Mutating an antibody Fv against a Butyrivibrio sporulation protein

Target, a sporulation protein from Butyrivibrio (possibly one domain of it): MKEFSPIITIHGNKELYIENFKKIYELRNELVKIMTDESIVNIKGNNLYVEYMNDSDIKIIGNLSEVKLSEV

Starting antibody Fv: VH: EVQLVESGGGLVQPGRSLRLSCTTSGFTFSDSVMSWFRQAPGKGLEWVGFIRNKALRYTAEYAAFVKGRFTISRDDSRSIAYLQMTSLKPEDTAVYYCSRARYVIFSFEYWGQGTLVTVSS VL: DILMTQTPLSLSVTPGQPASISCKSSQSLRLARGISDLYWYLQKPGQSPQLLIYEASNRASGVPERFSGSGSGTDFTLKIRRVEAEDVGVYYCMQGYKAPLTFGQGTKVEIK

Predicted structure:
Amino acid sequence: MKEFSPIITIHGNKELYIENFKKIYELRNELVKIMTDESIVNIKGNNLYVEYMNDSDIKIIGNLSEVKLSEV
Amino acid sequence: EVQLVESGGGLVQPGRSLRLSCTTSGFTFSDSVMSWFRQAPGKGLEWVGFIRNKALRYTAEYAAFVKGRFTISRDDSRSIAYLQMTSLKPEDTAVYYCSRARYVIFSFEYWGQGTLVTVSS
Amino acid sequence: DILMTQTPLSLSVTPGQPASISCKSSQSLRLARGISDLYWYLQKPGQSPQLLIYEASNRASGVPERFSGSGSGTDFTLKIRRVEAEDVGVYYCMQGYKAPLTFGQGTKVEIK
């Protein structure tokens, strides 16, 4: 039983927001990998940056081309 | 071959400043989180702080004992990380290590050889 | 801050015998099911630290299979199935869950 379910919100192809993320595995301008309790969120694009982050939430901005969920 | 070489250590009097450099090669420096650690003679490892990459806006975090006295910076064009230390105290005497984590994972696979900082009257 | 407590602080082992080191954290290090943000390092005499285990149970590249990590949440163990002479040094656990990053006090492993 997972304690916190992640919530992923995508606005167009410019913003992606994750509630209840656990760890950033990779974050560079073309590729972002973020661990959640349930999956790794793989984000491809260009000019990817963190707009906002706290202990549990993260917002990625830029040009999003692909969002893929993979097993932890 | 991954290399990290710390330099700039030495003997200094309390209250003075030193800048340590971590010169790197063999990996994509601009993608890495760079961290400083220290180890007082005969003691355990202690984290000093780290600086994140460009996508995380080069934000840095520090251990509480730093209390604003140390600043970590980086020069991605030269693949060098820095530790600027000011208001040095005898308890800052230690071997200082730099290490890098690939991307933002705090898995520090590669460490330099260390540079000794001695703070003494 | 997350306090990391290692036991024992010193361990003297006959070559070929097993060794076991405990690390306890003051808060849960759990990231996801089966994944905790706990790391093990070895510092051999006169050397810089080297990574042995990441995320509690994954061996770093080049680390011999005799090393294994286990545990989750707040209780973690590093085991060396058969200690060799090259395994002497000080072993540290470290949490990467939350800054400030913190280490255990270290466990010195010696051959008797």

The binder's heavy and light chains are labelled HC and LC, and residues with neither label belong to the target. Numbering is sequential along each chain. All structures and binding outcomes here were predicted by computation; none was measured.

The site centred on the target strand from Lys22 to Arg28. In CDR-H2, HC Ala55 made a backbone-to-backbone hydrogen bond with Val50, and HC Leu56 lay against Leu27, Val50 and Met53. CDR-H3 ran alongside Ile24, Tyr25, Glu26 and Arg28. LC Leu31, LC Asp37 and LC Tyr39 surrounded Lys23, while LC Glu55 hydrogen-bonded to Tyr25.

Round 1. With HC D31N, the binder was expected to bind much less tightly than the starting design. HC Asp31, in CDR-H1, had packed against Arg28, and the variant could not be placed reliably on the target. Asparagine keeps the shape of aspartate but lacks its charge, so attraction to the arginine may have mattered.

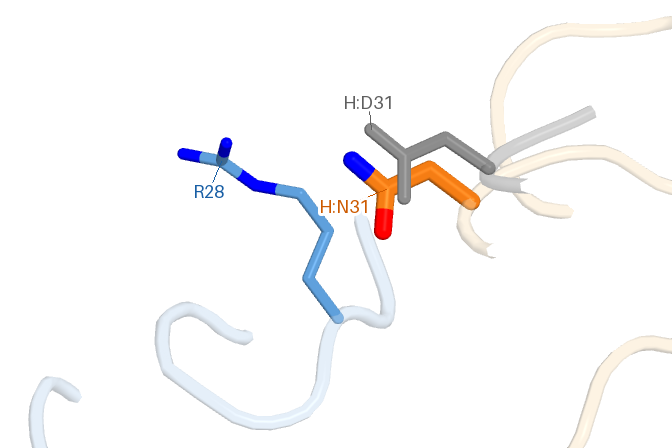
HC D31N beside target Arg28, with the old side chain gray, the new one orange and target residues blue. Only one of the repeated predictions is pictured each time, with dashes for its possible hydrogen bonds; the text counts only contacts that most of the models share.

Round 2. HC D31V was scored next, and the verdict was a predicted loss. Again no dependable complex emerged. A polar and a hydrophobic replacement had both fared worse than aspartate, suggesting that Arg28 favored an acidic neighbor.

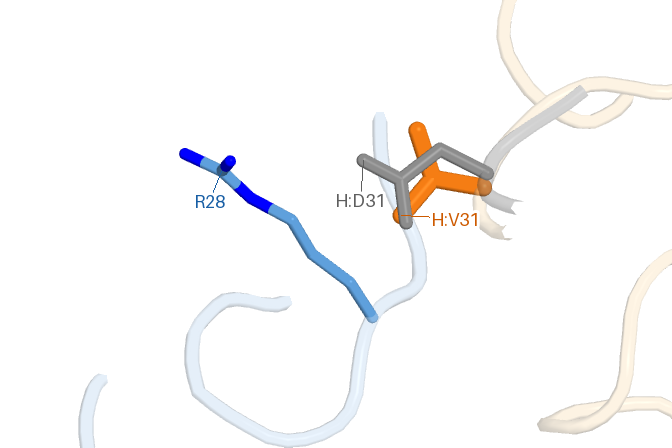
HC D31V beside target Arg28.

Round 3. In the variant combining HC A55V, HC Y103G and LC L31F, predicted recognition of the target was poorer. HC Ala55 had rested on Leu27 and Arg28, HC Tyr103 on Glu26 and Arg28, and LC Leu31 on Lys22, Lys23 and Met35. The mutations removed a ring from one contact and added bulk at two others. The binding mode became uncertain, and no single change could be blamed.

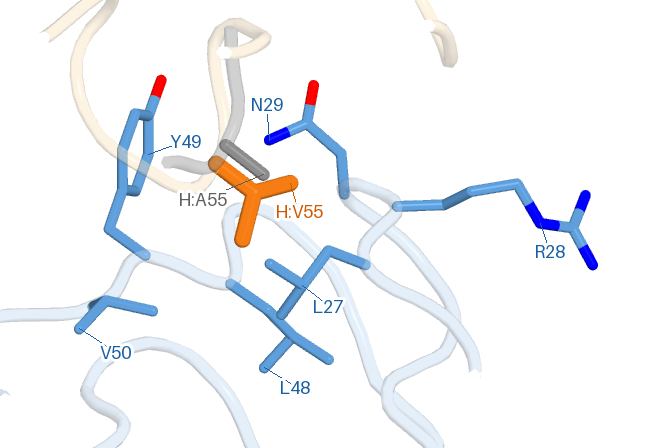
HC A55V with target Leu27, Arg28, Asn29 and Leu48 to Val50.

Round 4. In the computational screen, HC K54Y was predicted to leave binding about unchanged. The CDR-H2 lysine had leaned on Tyr49, whereas the tyrosine found no steady partner; elsewhere, HC Ile105 gained contact with Lys23. The lysine's contact seemed dispensable, but the starting design remained the best so far.

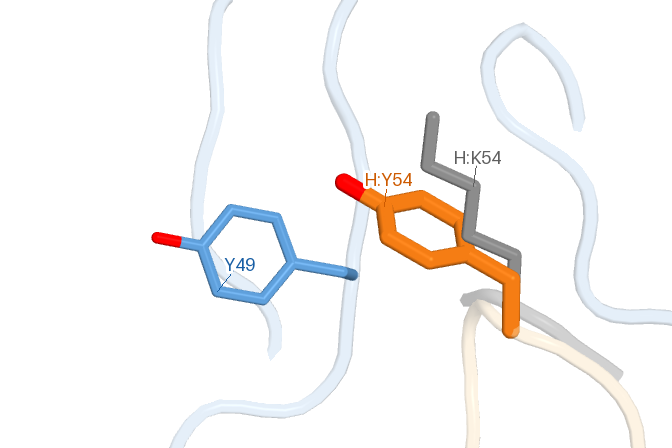
HC K54Y near target Tyr49.

Round 5. The HC R102E variant's affinity was estimated to be higher than that of the best design so far. Neither side chain at this CDR-H3 position touched the target steadily, and HC Tyr103 lost its packing on Glu26, so contacts did not explain the gain. Reversing the charge may have suited a site bearing Lys22, Lys23 and Arg28. The mutation was carried forward.

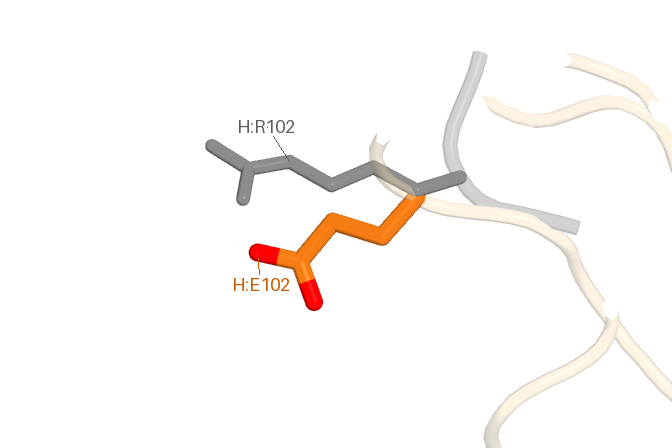
HC R102E, with no target residue close enough to be drawn.

Round 6. With HC V104A, LC A32I and LC D37E, the binder was expected to bind far less tightly. HC Val104 had packed on Lys23 and Tyr25, LC Ala32 had lain against the target's Asp37, and LC Asp37 had formed a salt bridge with Lys23. No clear binding mode survived. Lost packing, crowding by isoleucine or an overlong acidic side chain could each have contributed.

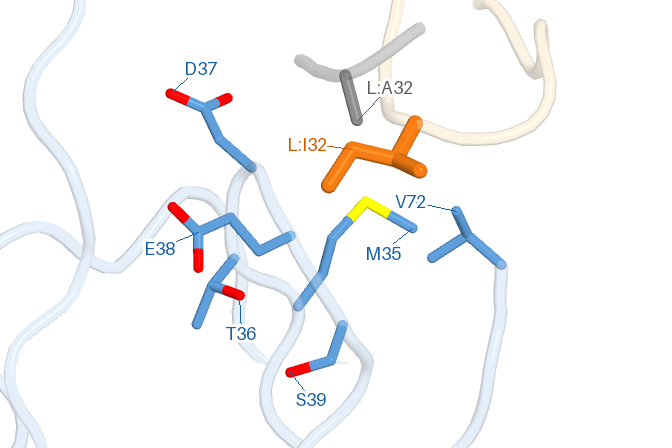
LC A32I with target Met35 to Ser39 and Val72.

Round 7. For HC N53R with HC A55Y, the verdict was a large predicted loss. HC Asn53 had hydrogen-bonded to the backbone of Leu27, and HC Ala55 to that of Val50. The variant's position on the target was unresolved. Two large side chains may have kept CDR-H2 from the close approach that such bonds require.

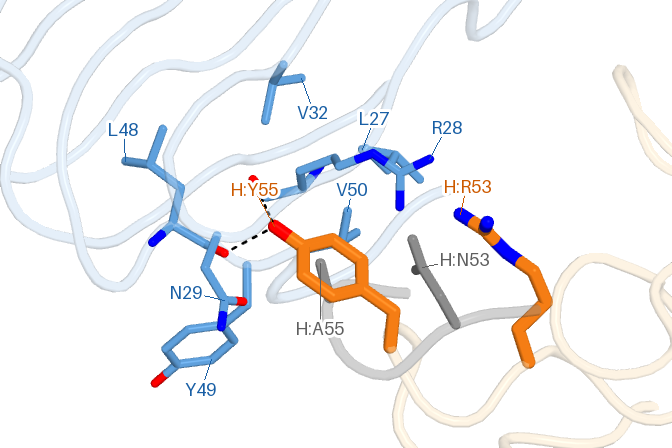
HC N53R and HC A55Y with target Leu27 to Asn29, Val32 and Leu48 to Val50.

Round 8. In the HC I105K variant, predicted recognition was much poorer. The CDR-H3 isoleucine had packed against Ile24, and with lysine there was no trustworthy model of the complex. A positive charge was probably unwelcome beside this hydrophobic residue and the neighboring Lys23.

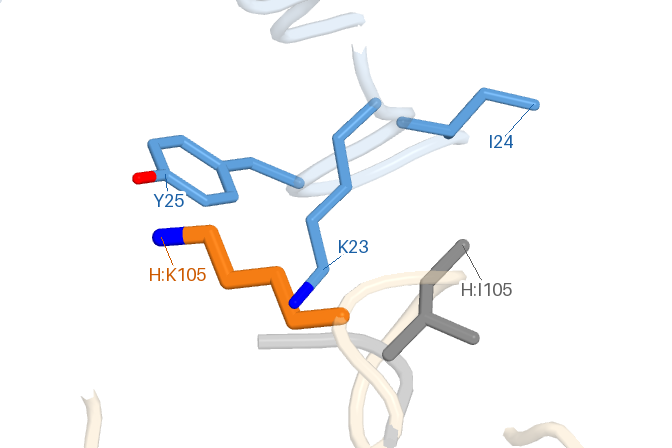
HC I105K, laid onto the earlier design's pose, with target Lys23, Ile24 and Tyr25.

Round 9. Together, HC K54S, HC A55V and HC V104P were predicted to strengthen binding. HC Val55 kept the contacts with Leu27, Arg28 and Val50 and added Asn29 and Tyr49, which HC Ser54 only grazed. HC Pro104 retained Tyr25 but not Lys23. HC Tyr103 regained Glu26, while LC Glu55 stopped packing on Tyr25. Fuller packing by valine was a plausible cause, though it was not isolated. All three mutations were kept.

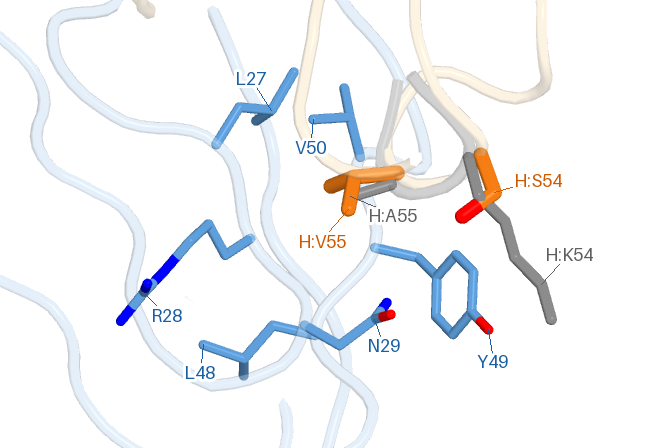
HC K54S and HC A55V with target Leu27 to Asn29 and Leu48 to Val50.

Round 10. The affinity of the variant with HC E102D and LC G96L was estimated to exceed that of the best design so far. HC Asp102 formed a salt bridge with Arg28 that the longer glutamate had not made. LC Leu96, in CDR-L3, only brushed Lys23, as glycine had. LC Glu55 also paired with Lys23, LC Leu31 packed on Lys22, and HC Phe106 replaced HC Pro104 against Tyr25. The new charge pairs may have helped, but the two mutations could not be credited separately. Both were carried forward.

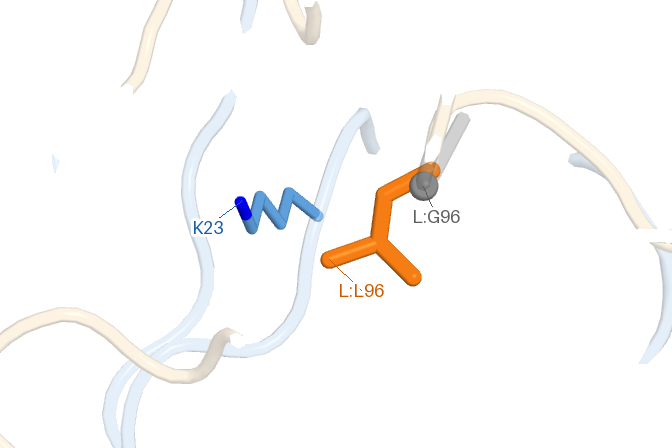
LC G96L near target Lys23.

Round 11. With HC V55L, the binder was expected to bind less tightly. Leucine touched the same residues as valine, but HC Asn53 lost its hydrogen bond to Leu27. In CDR-H3, HC Phe106 shifted from Tyr25 to Lys23, and HC Tyr103 met Tyr25. The longer side chain seemed to have nudged the loops out of their fit.

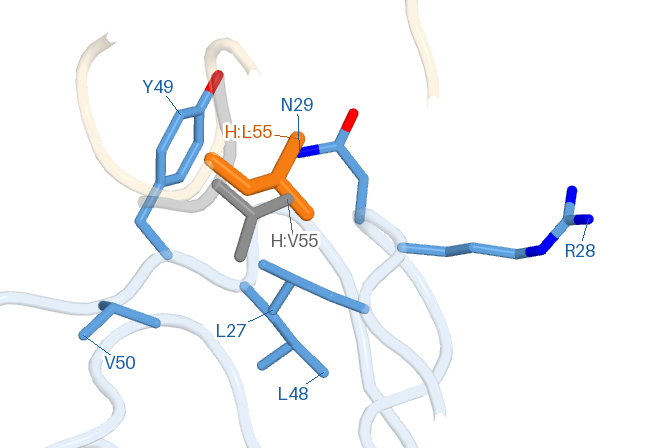
HC V55L with target Leu27 to Asn29 and Leu48 to Val50.

Round 12. Scoring HC F106N with LC Y97V returned a predicted loss. HC Phe106 had covered Ile24 and Tyr25, whereas asparagine reached only Tyr25. LC position 97 gave up a faint contact with Lys22, and LC Glu55 lost packing on Tyr25. Removing the phenyl ring from a hydrophobic patch was the likelier cause, although neither mutation was tested alone.

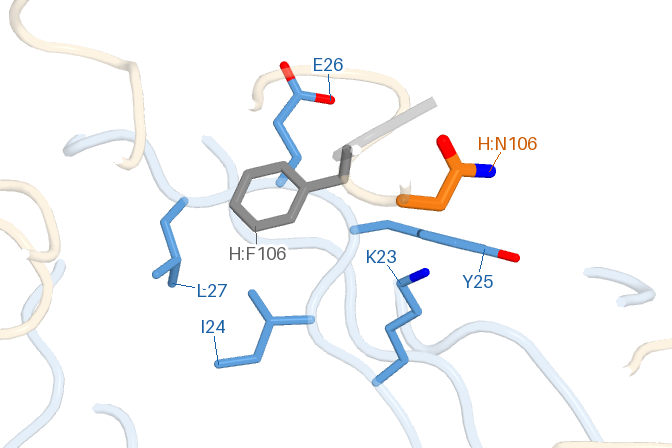
HC F106N with target Lys23 to Leu27.

Round 13. In the variant with HC F106Y and LC L31G, predicted recognition was far poorer, and no convincing complex was obtained. Glycine removed the side chain that had spanned Lys22, Lys23 and Met35, while tyrosine added a hydroxyl to the ring lying on Ile24 and Tyr25. The glycine was the more drastic change, but either could have been harmful.

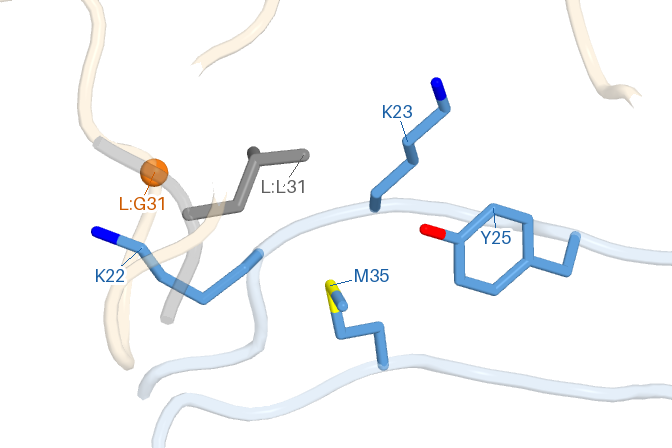
LC L31G, laid onto the earlier design's pose, with target Lys22, Lys23, Tyr25 and Met35.

Round 14. HC I105F was predicted to leave binding essentially unchanged and was not kept. By now the isoleucine only skimmed Lys23 and Tyr25; phenylalanine made a backbone hydrogen bond to Lys23, without evident benefit. Taken with round 8, this suggested that the position accepted hydrophobic side chains more readily than a positive one.

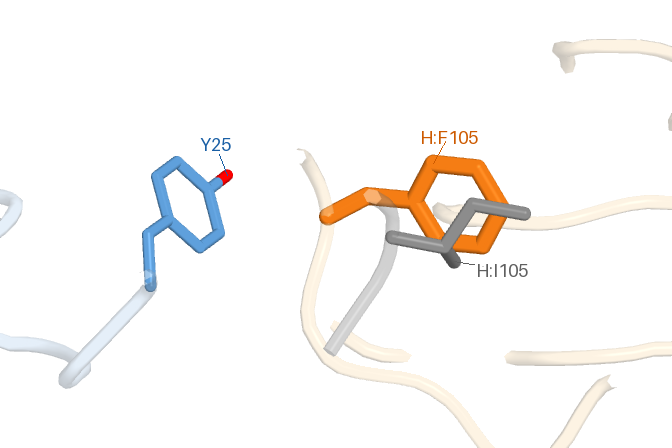
HC I105F near target Tyr25.

Round 15. With HC V55A, HC F106T and LC R30Q combined, affinity was estimated to be far below that of the best design so far. Alanine kept Leu27 and the bond to Val50 but lost Arg28, Asn29 and Tyr49. Threonine left Ile24 and Tyr25 altogether, and glutamine lost the salt bridge from LC Arg30 to the target's Asp37. HC Tyr103 gained packing on Tyr25 as LC Glu55 lost it. Three contact points had thinned at once, leaving their shares unclear.

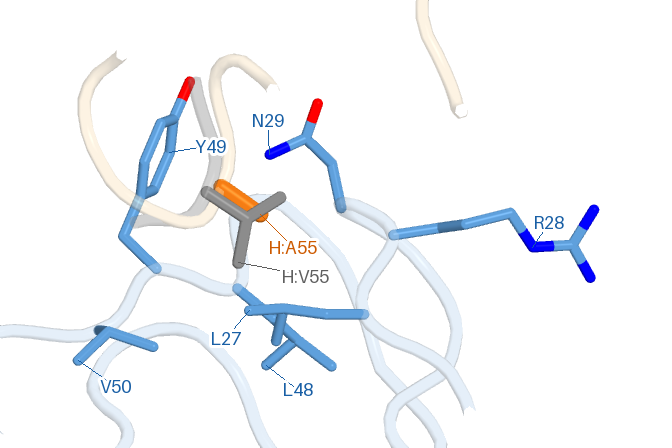
HC V55A with target Leu27 to Asn29 and Leu48 to Val50.

Round 16. With LC L31F alone, the binder was expected to bind much less tightly. Phenylalanine kept Lys23 and Met35 but lost Lys22. Both LC Arg30 and LC Ala32 came away from the target's Asp37, and HC Tyr103 replaced HC Phe106 on Tyr25. The rigid ring probably displaced CDR-L1 from a space suited to leucine, and it may also have contributed to the loss in round 3.

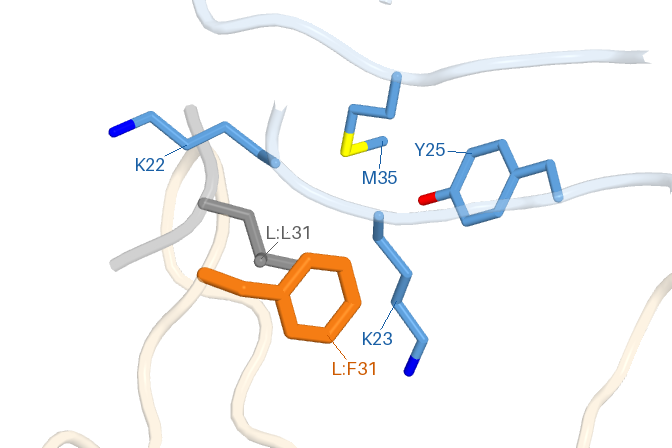
LC L31F with target Lys22, Lys23, Tyr25 and Met35.

Round 17. For HC R52Y, the verdict was a predicted gain. The CDR-H2 arginine had scarcely reached Met53, whereas tyrosine packed against both Met53 and Leu27. An aromatic ring presumably suited these hydrophobic side chains better than a charged group, extending the patch already covered by HC Leu56. The mutation was kept.

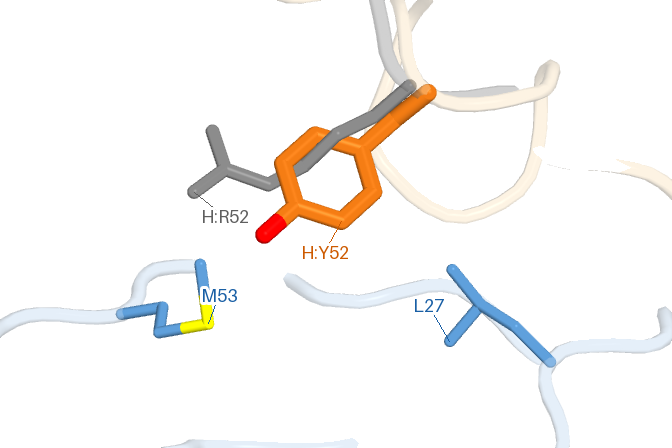
HC R52Y with target Leu27 and Met53.

Round 18. In the LC R30Q variant, predicted recognition was intact. Glutamine gave up the salt bridge with the target's Asp37 and only brushed Lys22. That bridge therefore seemed to contribute little, which pointed to the two HC mutations as the likelier causes of the loss in round 15. The mutation was not adopted.

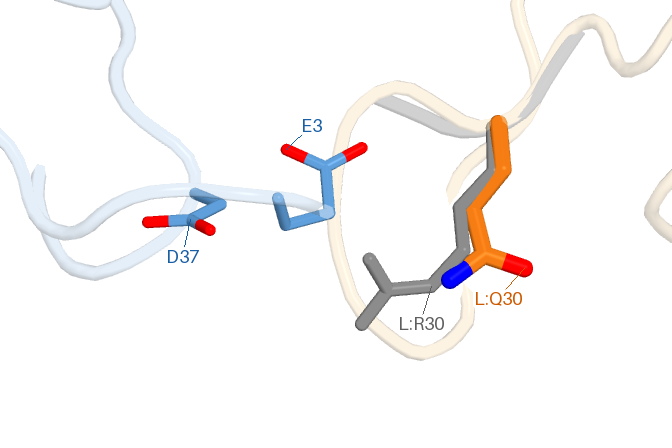
LC R30Q with target Glu3 and Asp37.

The best design overall came from round 17. It carried HC R52Y, K54S, A55V, R102D and V104P, together with LC G96L. Its interface was modelled with confidence, and it was predicted to bind far better than the starting design.

Final antibody Fv: VH: EVQLVESGGGLVQPGRSLRLSCTTSGFTFSDSVMSWFRQAPGKGLEWVGFIYNSVLRYTAEYAAFVKGRFTISRDDSRSIAYLQMTSLKPEDTAVYYCSRADYPIFSFEYWGQGTLVTVSS VL: DILMTQTPLSLSVTPGQPASISCKSSQSLRLARGISDLYWYLQKPGQSPQLLIYEASNRASGVPERFSGSGSGTDFTLKIRRVEAEDVGVYYCMQLYKAPLTFGQGTKVEIK

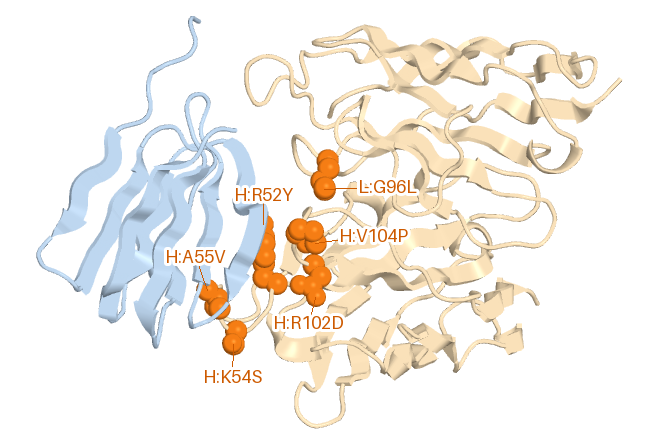
The whole final complex, with the target pale blue, the binder pale orange and side chains that differ from the start shown as orange spheres.

Against this target, the predictions favored closely fitted hydrophobic packing in three places. Around Leu27, Tyr49, Val50 and Met53, the best design used tyrosine at HC 52, valine at HC 55 and leucine at HC 56, with HC Asn53 and the HC 55 backbone supplying hydrogen bonds. Over Ile24 and Tyr25 it used HC Phe106, whose replacements all fared worse, though always alongside other mutations. Against Lys22, Lys23 and Met35, it used leucine at LC 31.

The predictions also favored acidic partners for the target's basic residues. Lys23 was held by LC Asp37 and LC Glu55, with a hydrogen bond from LC Tyr39, and Arg28 was best met by aspartate at HC 31. An acid was preferred to arginine at HC 102, although its salt bridge did not persist in the final model. HC 54 and LC 30 appeared tolerant. The changes to avoid, as modelled, were removing the charge at HC 31, placing lysine at HC 105, exceeding valine's size at HC 55, and replacing LC Leu31 with phenylalanine or, probably, glycine.